# Fitting a minibinder to a bacterial regulator of ribonuclease activity B domain-containing protein

The binder covers an exposed strand edge and the neighboring helices and loops of its target, a bacterial regulator of ribonuclease activity B domain-containing protein. This surface mixes acidic side chains with aromatic ones.

Target sequence: METNKASIDATYSQMQQDGWDTSSPLQWGFFFIAKAEEDLMGIYSELVDHDYVVQNVHQDDEGDWTLFVSKTEVLAADKLARRCSAFNELAEAYGAFFDGWDVERLQADEAEQVH

Starting binder, 94 residues: RRLERGRVILSDGRIRVYGDLPSFADEHFAQLADRAIRAIERGDLDNALYTIEFFGKNIERARRDFGVDPERIARYLRRLAEVYARYLEAAARQ

Co-folded model of the target and the binder:
């Protein structure tokens, strides 16, 4: 995935306009695509000690394998940009692709667990 | 819903980003080409082919979903064809 700081800054500005608290813990999701499930398991094995949660592993309708991991954290725009760059490198090491990120607001009980 | 800058707001209040292809498509496709060539040079032809297929899928995404102009699409297709030719030469030697 191509990722740049200007695109991330624009997304953070839109989130703030929509009432998101971008300085609070949010659930950040990251997506990987590979030709085989074993490549995705290799990626996850490198993430296992860094508090990532596997949300989904599946084969899509086009035959590509997809990994969705998440982590609840406060993530500034600069750090997200560096995270995306690192994930592009990690994905290439396994013949996979980093295919994007998403973000979701926490439920009240989830927000308290991050305190 | 029209995609701009690769952002989509889901009905559950999630934001998912596919990247901003119109602004950085040249760099994105240059990186895919370089990655495929690295795979070819190390003899990893399965990864090379998968990267070439991903390259082609993303050109179509850039054309269809992000409205990248036809002149840029044509340049990307020419680069993909060059990379695929190198793949075929390497595959023929096995």
């Amino acid at each position: 995935m191509e990722t740049n700081k200007a695109s991330i800054d624009a997304t953070y500005s839109q989130m703030q306009q929509d009432g998101w608290d971008t300085s609070s813990p949010l659930q950040w999701g990251f997506f990987f695509i590979a030709k085989a499930e074993e490549d995705l398991m290799g990626i996850y094995s490198e993430l296992v000690d860094h508090d990532y949660v596997v949300q989904n592993v599946h084969q899509d309708d086009e035959g590509d394998w997809t990994l969705f991991v998440s982590k609840t954290e406060v993530l500034a725009a600069d750090k997200l940009a560096r995270r995306c760059s690192a994930f592009n490198e990690l994905a290439e090491a396994y013949g996979a692709f980093f295919d994007g990120w998403d973000v979701e607001r926490l439920q009240a009980d989830e927000a308290e667990q991050v305190h | 819903r029209r995609l701009e800058r690769g952002r989509v707001i889901l009905s559950d209040g999630r934001i998912r980003v596919y990247g901003d292809l119109p602004s950085f498509a040249d760099e994105h496709f240059a990186q895919l080409a370089d990655r495929a060539i690295r795979a070819i040079e190390r003899g990893d032809l399965d990864n090379a082919l998968y990267t070439i297929e991903f390259f082609g899928k993303n050109i179509e995404r850039a054309r269809r979903d992000f409205g990248v102009d036809p002149e840029r699409i044509a340049r990307y297709l020419r680069r993909l064809a060059e990379v695929y030719a190198r793949y075929l030469e390497a595959a023929a030697r096995q």

The binder's third strand pairs with target W101 and V103, while its first two helices gather around target F97. All structures and binding outcomes here come from computation, with nothing measured. Each trial makes one replacement in the baseline, the best binder so far.

## Trial 1: T51Y

Binder T51, in the second helix, rests against target F97. What happens with tyrosine here?

Prediction: The variant ranks far worse and is dropped. Y51 touches target G95 and F97, but the pose shifts and binder Y50 loses its hydrogen bond to the target A34 backbone. The ring is probably too bulky for this spot.

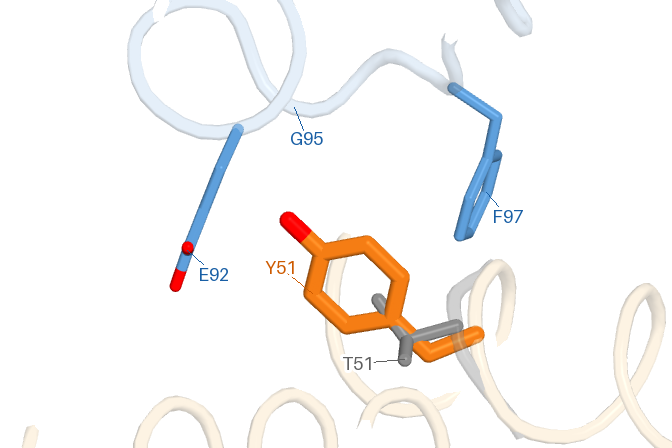
T51Y near target E92, G95 and F97, with the old side chain gray, the new one orange and target residues blue. In every panel, a dashed line is a polar contact in that particular model; some don't hold up in repeat predictions, and the text doesn't count them.

## Trial 2: F24N

Binder F24, in the first helix, leans on target N4. How does asparagine compare?

Prediction: F24N comes out ahead and joins the baseline. N24 contacts target T3, although binder N47 loses a hydrogen bond to target K35. A small amide may suit this polar patch better than a hydrophobic ring.

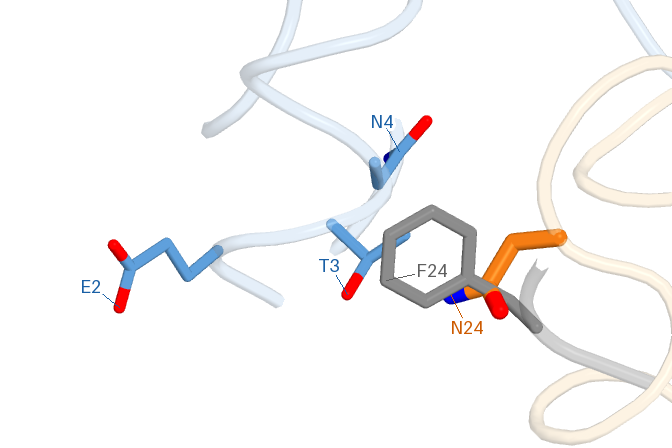
F24N beside target E2, T3 and N4.

## Trial 3: R5N

Binder R5 sits in a loop without lasting target contact. What does asparagine do here?

Prediction: By the model, the variant is more likely to bind, so R5N is kept. N5 also lacks a steady partner, leaving the gain unexplained by contacts.

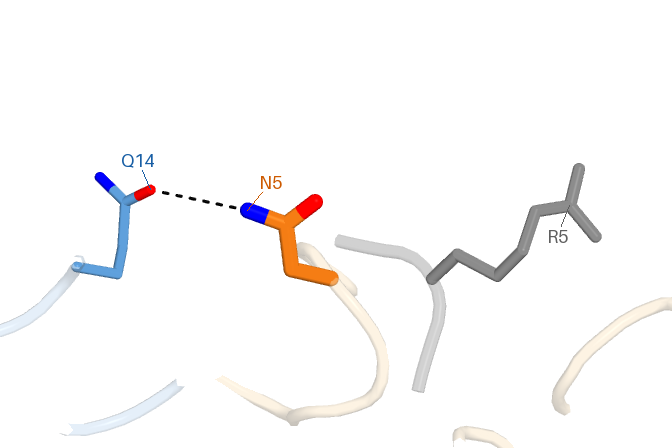
R5N near target Q14, with the old binder overlaid on the new pose.

## Trial 4: R14L

On the binder's third strand, R14 forms a salt bridge with target D102 and touches E104. How does leucine fare?

Prediction: R14L is expected to hurt, and the baseline stands. Leucine touches both acids but cannot form a salt bridge, which is the likely cost. Binder R16 also switches its bridge from target D99 to D102.

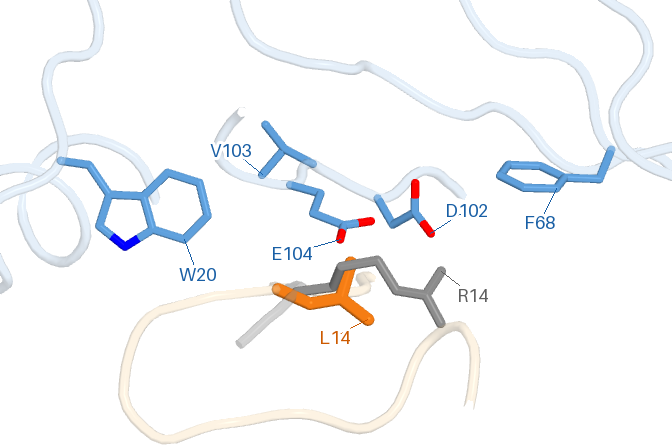
R14L with target D102, V103 and E104.

## Trial 5: R35M

Binder R35, in the first helix, lies against target E92 and F97 and hydrogen-bonds to the A96 backbone. What follows from methionine?

Prediction: The variant is predicted to bind far more weakly and is discarded. M35 still touches target E92 and F97 but cannot donate the hydrogen bond, suggesting that arginine's charged tip matters beyond packing.

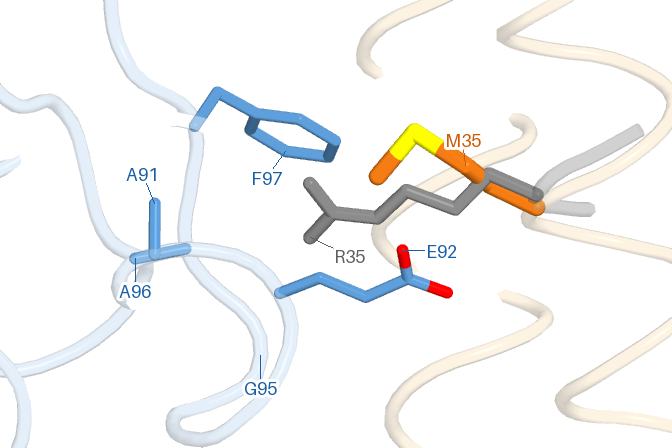
R35M against target E92, A96 and F97.

## Trial 6: R16N

Binder R16, on the third strand, touches target F31 and D102 and holds D99 through a salt bridge and a hydrogen bond to its backbone. Where does asparagine rank?

Prediction: It ranks worse, so arginine stays. Of those partners, N16 retains only D102. Losing the links to target D99 plausibly accounts for the decline.

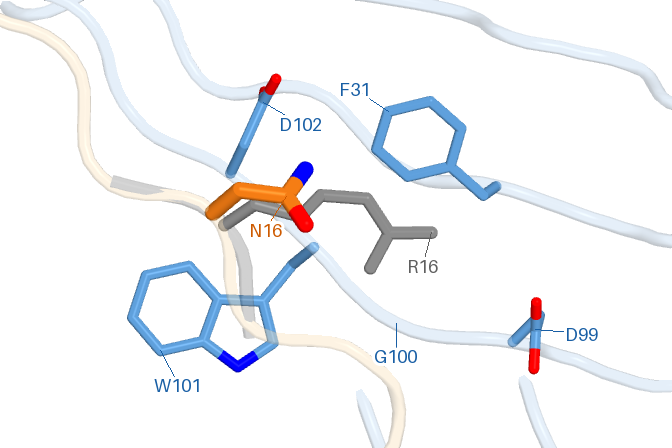
R16N near target F31, D99 and D102.

## Trial 7: G19P

Binder G19, in the loop after the third strand, only grazes target G100. What is the effect of proline?

Prediction: Tighter binding is predicted, and G19P enters the baseline. P19 sits against target D99, while binder N24 gains a hydrogen bond to target S7 and binder E27 meets target T3. Proline may steady the loop and help position the following helix.

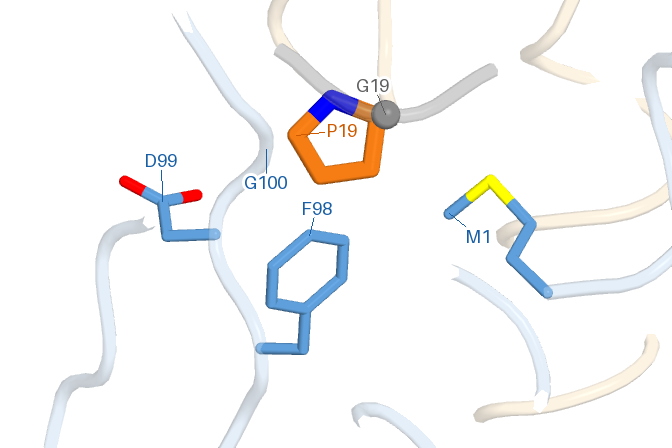
G19P beside target F98, D99 and G100.

## Trial 8: E27R

Binder E27, in the first helix, touches target T3. What happens when arginine reverses its charge?

Prediction: The ranking is about the same, and E27 remains. R27 contacts target N4 instead. Neither residue forms a salt bridge, which may explain why charge matters little here.

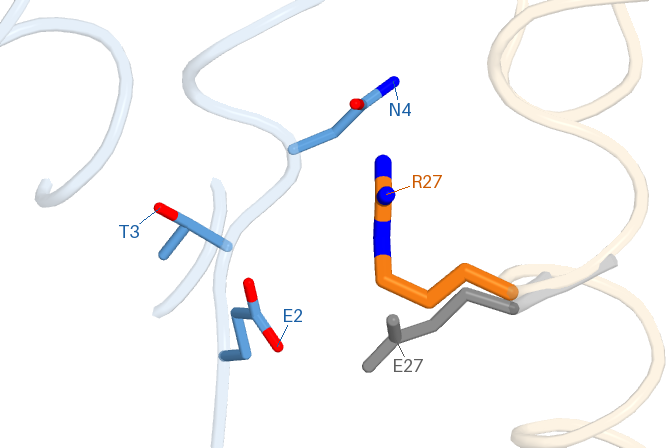
E27R with target E2, T3 and N4.

## Trial 9: R35V

Binder R35 reaches target E92, F97 and the A96 backbone. How does a short, branched valine compare?

Prediction: R35V comes out far behind and is dropped. V35 touches only target E92. The missing hydrogen bond is again a likely cause, and valine also falls short of target F97.

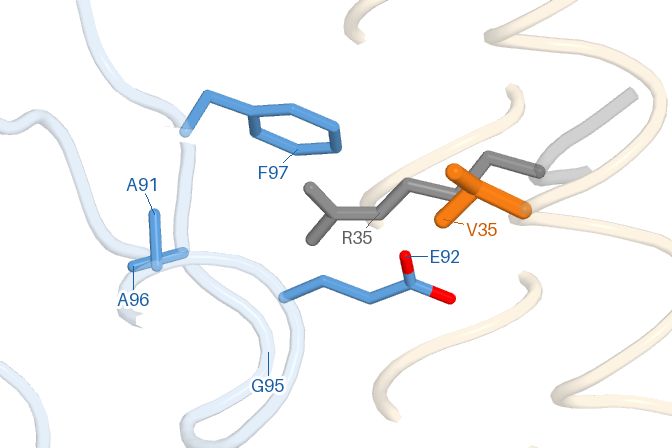
R35V near target E92, A96 and F97.

## Trial 10: R14W

Binder R14 pairs with target D102 and lies alongside E104. What does tryptophan do in its place?

Prediction: The model finds this variant far less likely to bind, so R14 stays. W14 touches target F68, D102, V103 and E104, but the salt bridge disappears, as does binder I15's backbone hydrogen bond with target V103. Broader contact apparently cannot repay the lost charge and disturbed strand pairing.

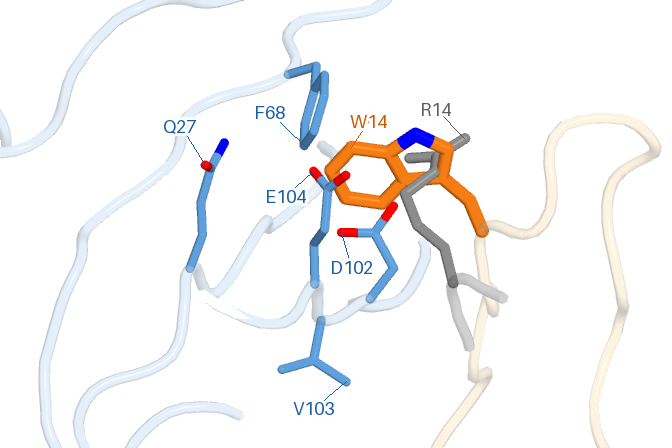
R14W among target F68, D102, V103 and E104.

## Trial 11: R38N

Binder R38, in the first helix, makes a salt bridge with target E92. How does asparagine fare?

Prediction: The replacement is expected to hurt greatly and is not kept. Shorter and neutral, N38 has no lasting target contact, which points to the bridge as an important anchor.

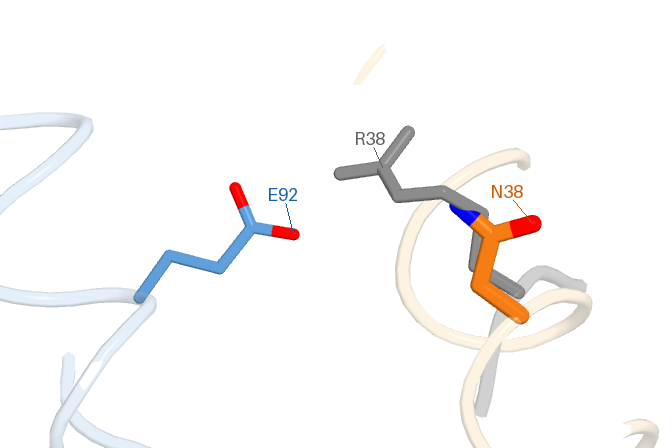
R38N near target E92.

## Trial 12: S23R

Binder S23, in the first helix, hydrogen-bonds to target S7 and, through its backbone, to target N4. What changes with arginine?

Prediction: The two designs come out roughly level, and serine stays. R23 rests against target S7 without either hydrogen bond. The new contact may offset their loss, or they may contribute little.

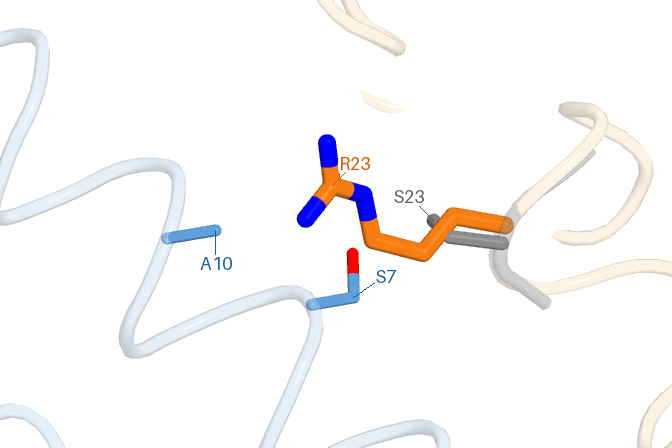
S23R beside target S7 and A10.

## Trial 13: R7D

Binder R7, on the second strand, lies against target T11 and Q14. Where does aspartate rank?

Prediction: It ranks about the same, leaving the baseline unchanged. D7 makes no steady target contact, so arginine's packing here seems dispensable.

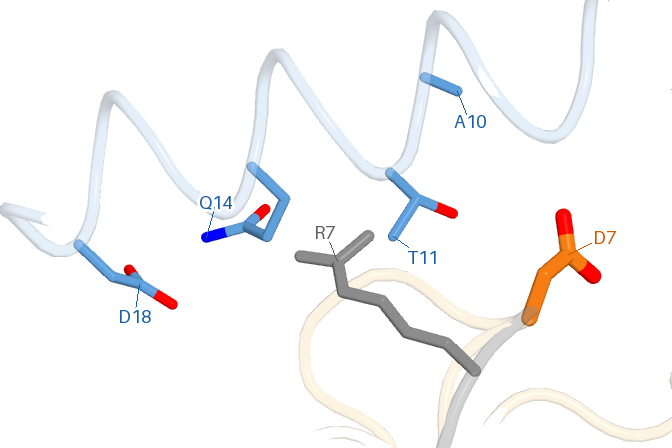
R7D near target T11, Q14 and D18.

## Trial 14: R14I

Binder R14 bridges to target D102 and contacts E104. What follows from isoleucine, a branched hydrophobic residue?

Prediction: Far weaker binding is predicted, and R14I is discarded. I14 touches only target E104, and binder S23 and N24 lose their hydrogen bonds to target S7. As with leucine and tryptophan, the absent salt bridge probably contributes.

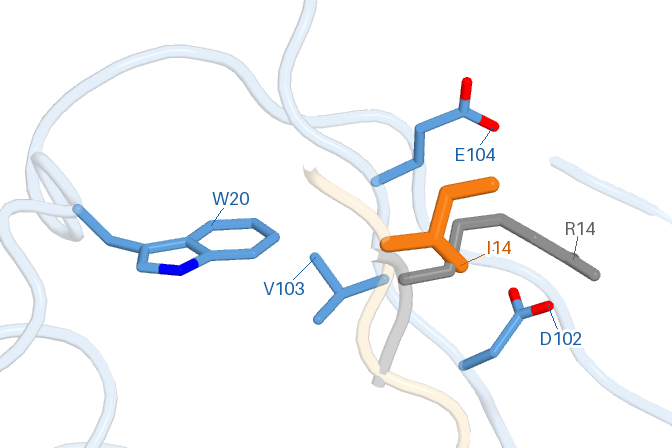
R14I with target D102, V103 and E104.

## Trial 15: R35M

In the baseline carrying P19, binder R35 contacts target E92 and F97 and hydrogen-bonds to the A96 backbone. How does methionine fare in this setting?

Prediction: It ranks far worse, as in trial 5, and is dropped. M35 again keeps the packing without the hydrogen bond, strengthening the inference that arginine's tip is needed.

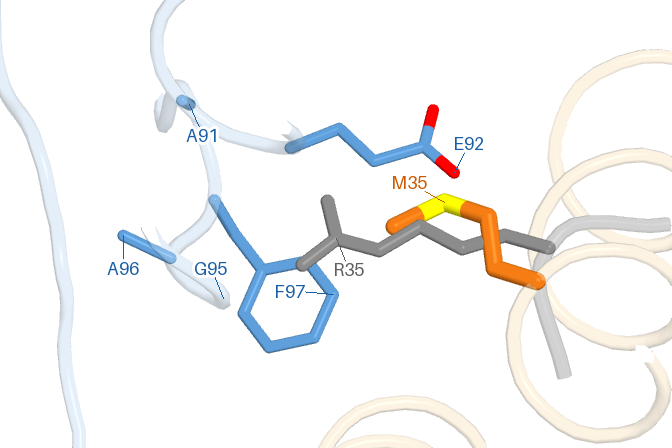
R35M beside target E92, A96 and F97.

## Trial 16: G13A

Binder G13, on the third strand, just brushes target W20. What does alanine's added methyl group do?

Prediction: By the model, binding is about as likely as before, and glycine stays. A13 touches target R105 and forms a backbone hydrogen bond with it, while binder I15 loses its packing against target V103. These changes may cancel.

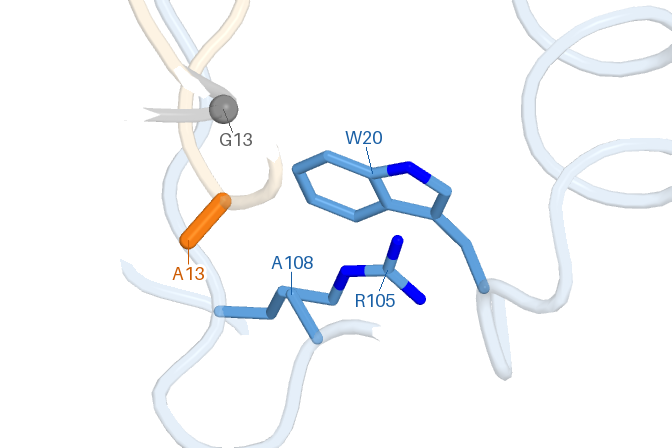
G13A near target W20 and R105.

## Trial 17: R16M

Binder R16 contacts target F31 and D102 and bonds to both the side chain and backbone of D99. How does methionine compare?

Prediction: R16M comes out far behind and is not kept. M16 preserves the contacts with target F31 and D102 but, like asparagine, loses both links to D99. Those polar interactions appear to be arginine's main contribution.

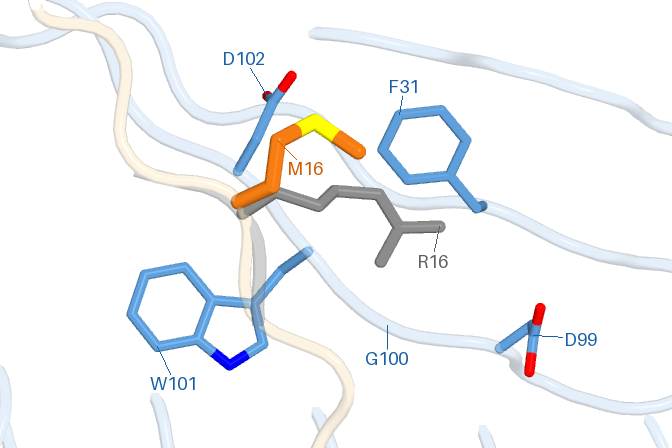
R16M with target F31, D99 and D102.

## What this target wants from a binder

The best design in the series carries R5N/F24N/G19P and ranks far better than the start. Its interface is confidently predicted, and in it binder N5 hydrogen-bonds to target Q14.

Final sequence: RRLENGRVILSDGRIRVYPDLPSNADEHFAQLADRAIRAIERGDLDNALYTIEFFGKNIERARRDFGVDPERIARYLRRLAEVYARYLEAAARQ

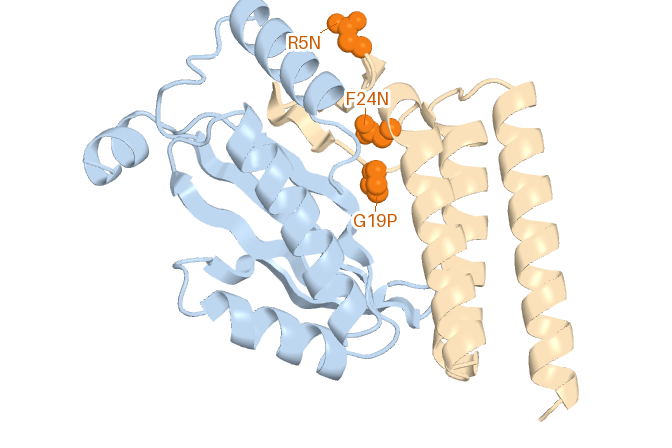
The final complex, with the target pale blue, the binder pale orange and the R5N/F24N/G19P side chains as orange spheres.

The predictions favor arginine wherever its tip has a specific partner: binder R14 with target D102, R16 with target D99, R38 with target E92, and R35 with the target A96 backbone. Every neutral replacement tried at these positions ranks worse, even when packing survives.

The favored design also pairs binder I15 and V17 with the target's strand edge and surrounds target F97 with binder L32, R35, Y50, T51 and F54. Position 51 appears to need a compact side chain, while the roles of binder I15, V17, L32, Y50 and F54 rest on modelled contacts alone.

Elsewhere on the binder, the predictions prefer asparagine at 5 and 24 and proline at 19, and are indifferent to the replacements tried at 7, 13, 23 and 27. They disfavor trading an anchoring arginine for hydrophobic contact, or adding large rings that shift the pose or disturb strand pairing.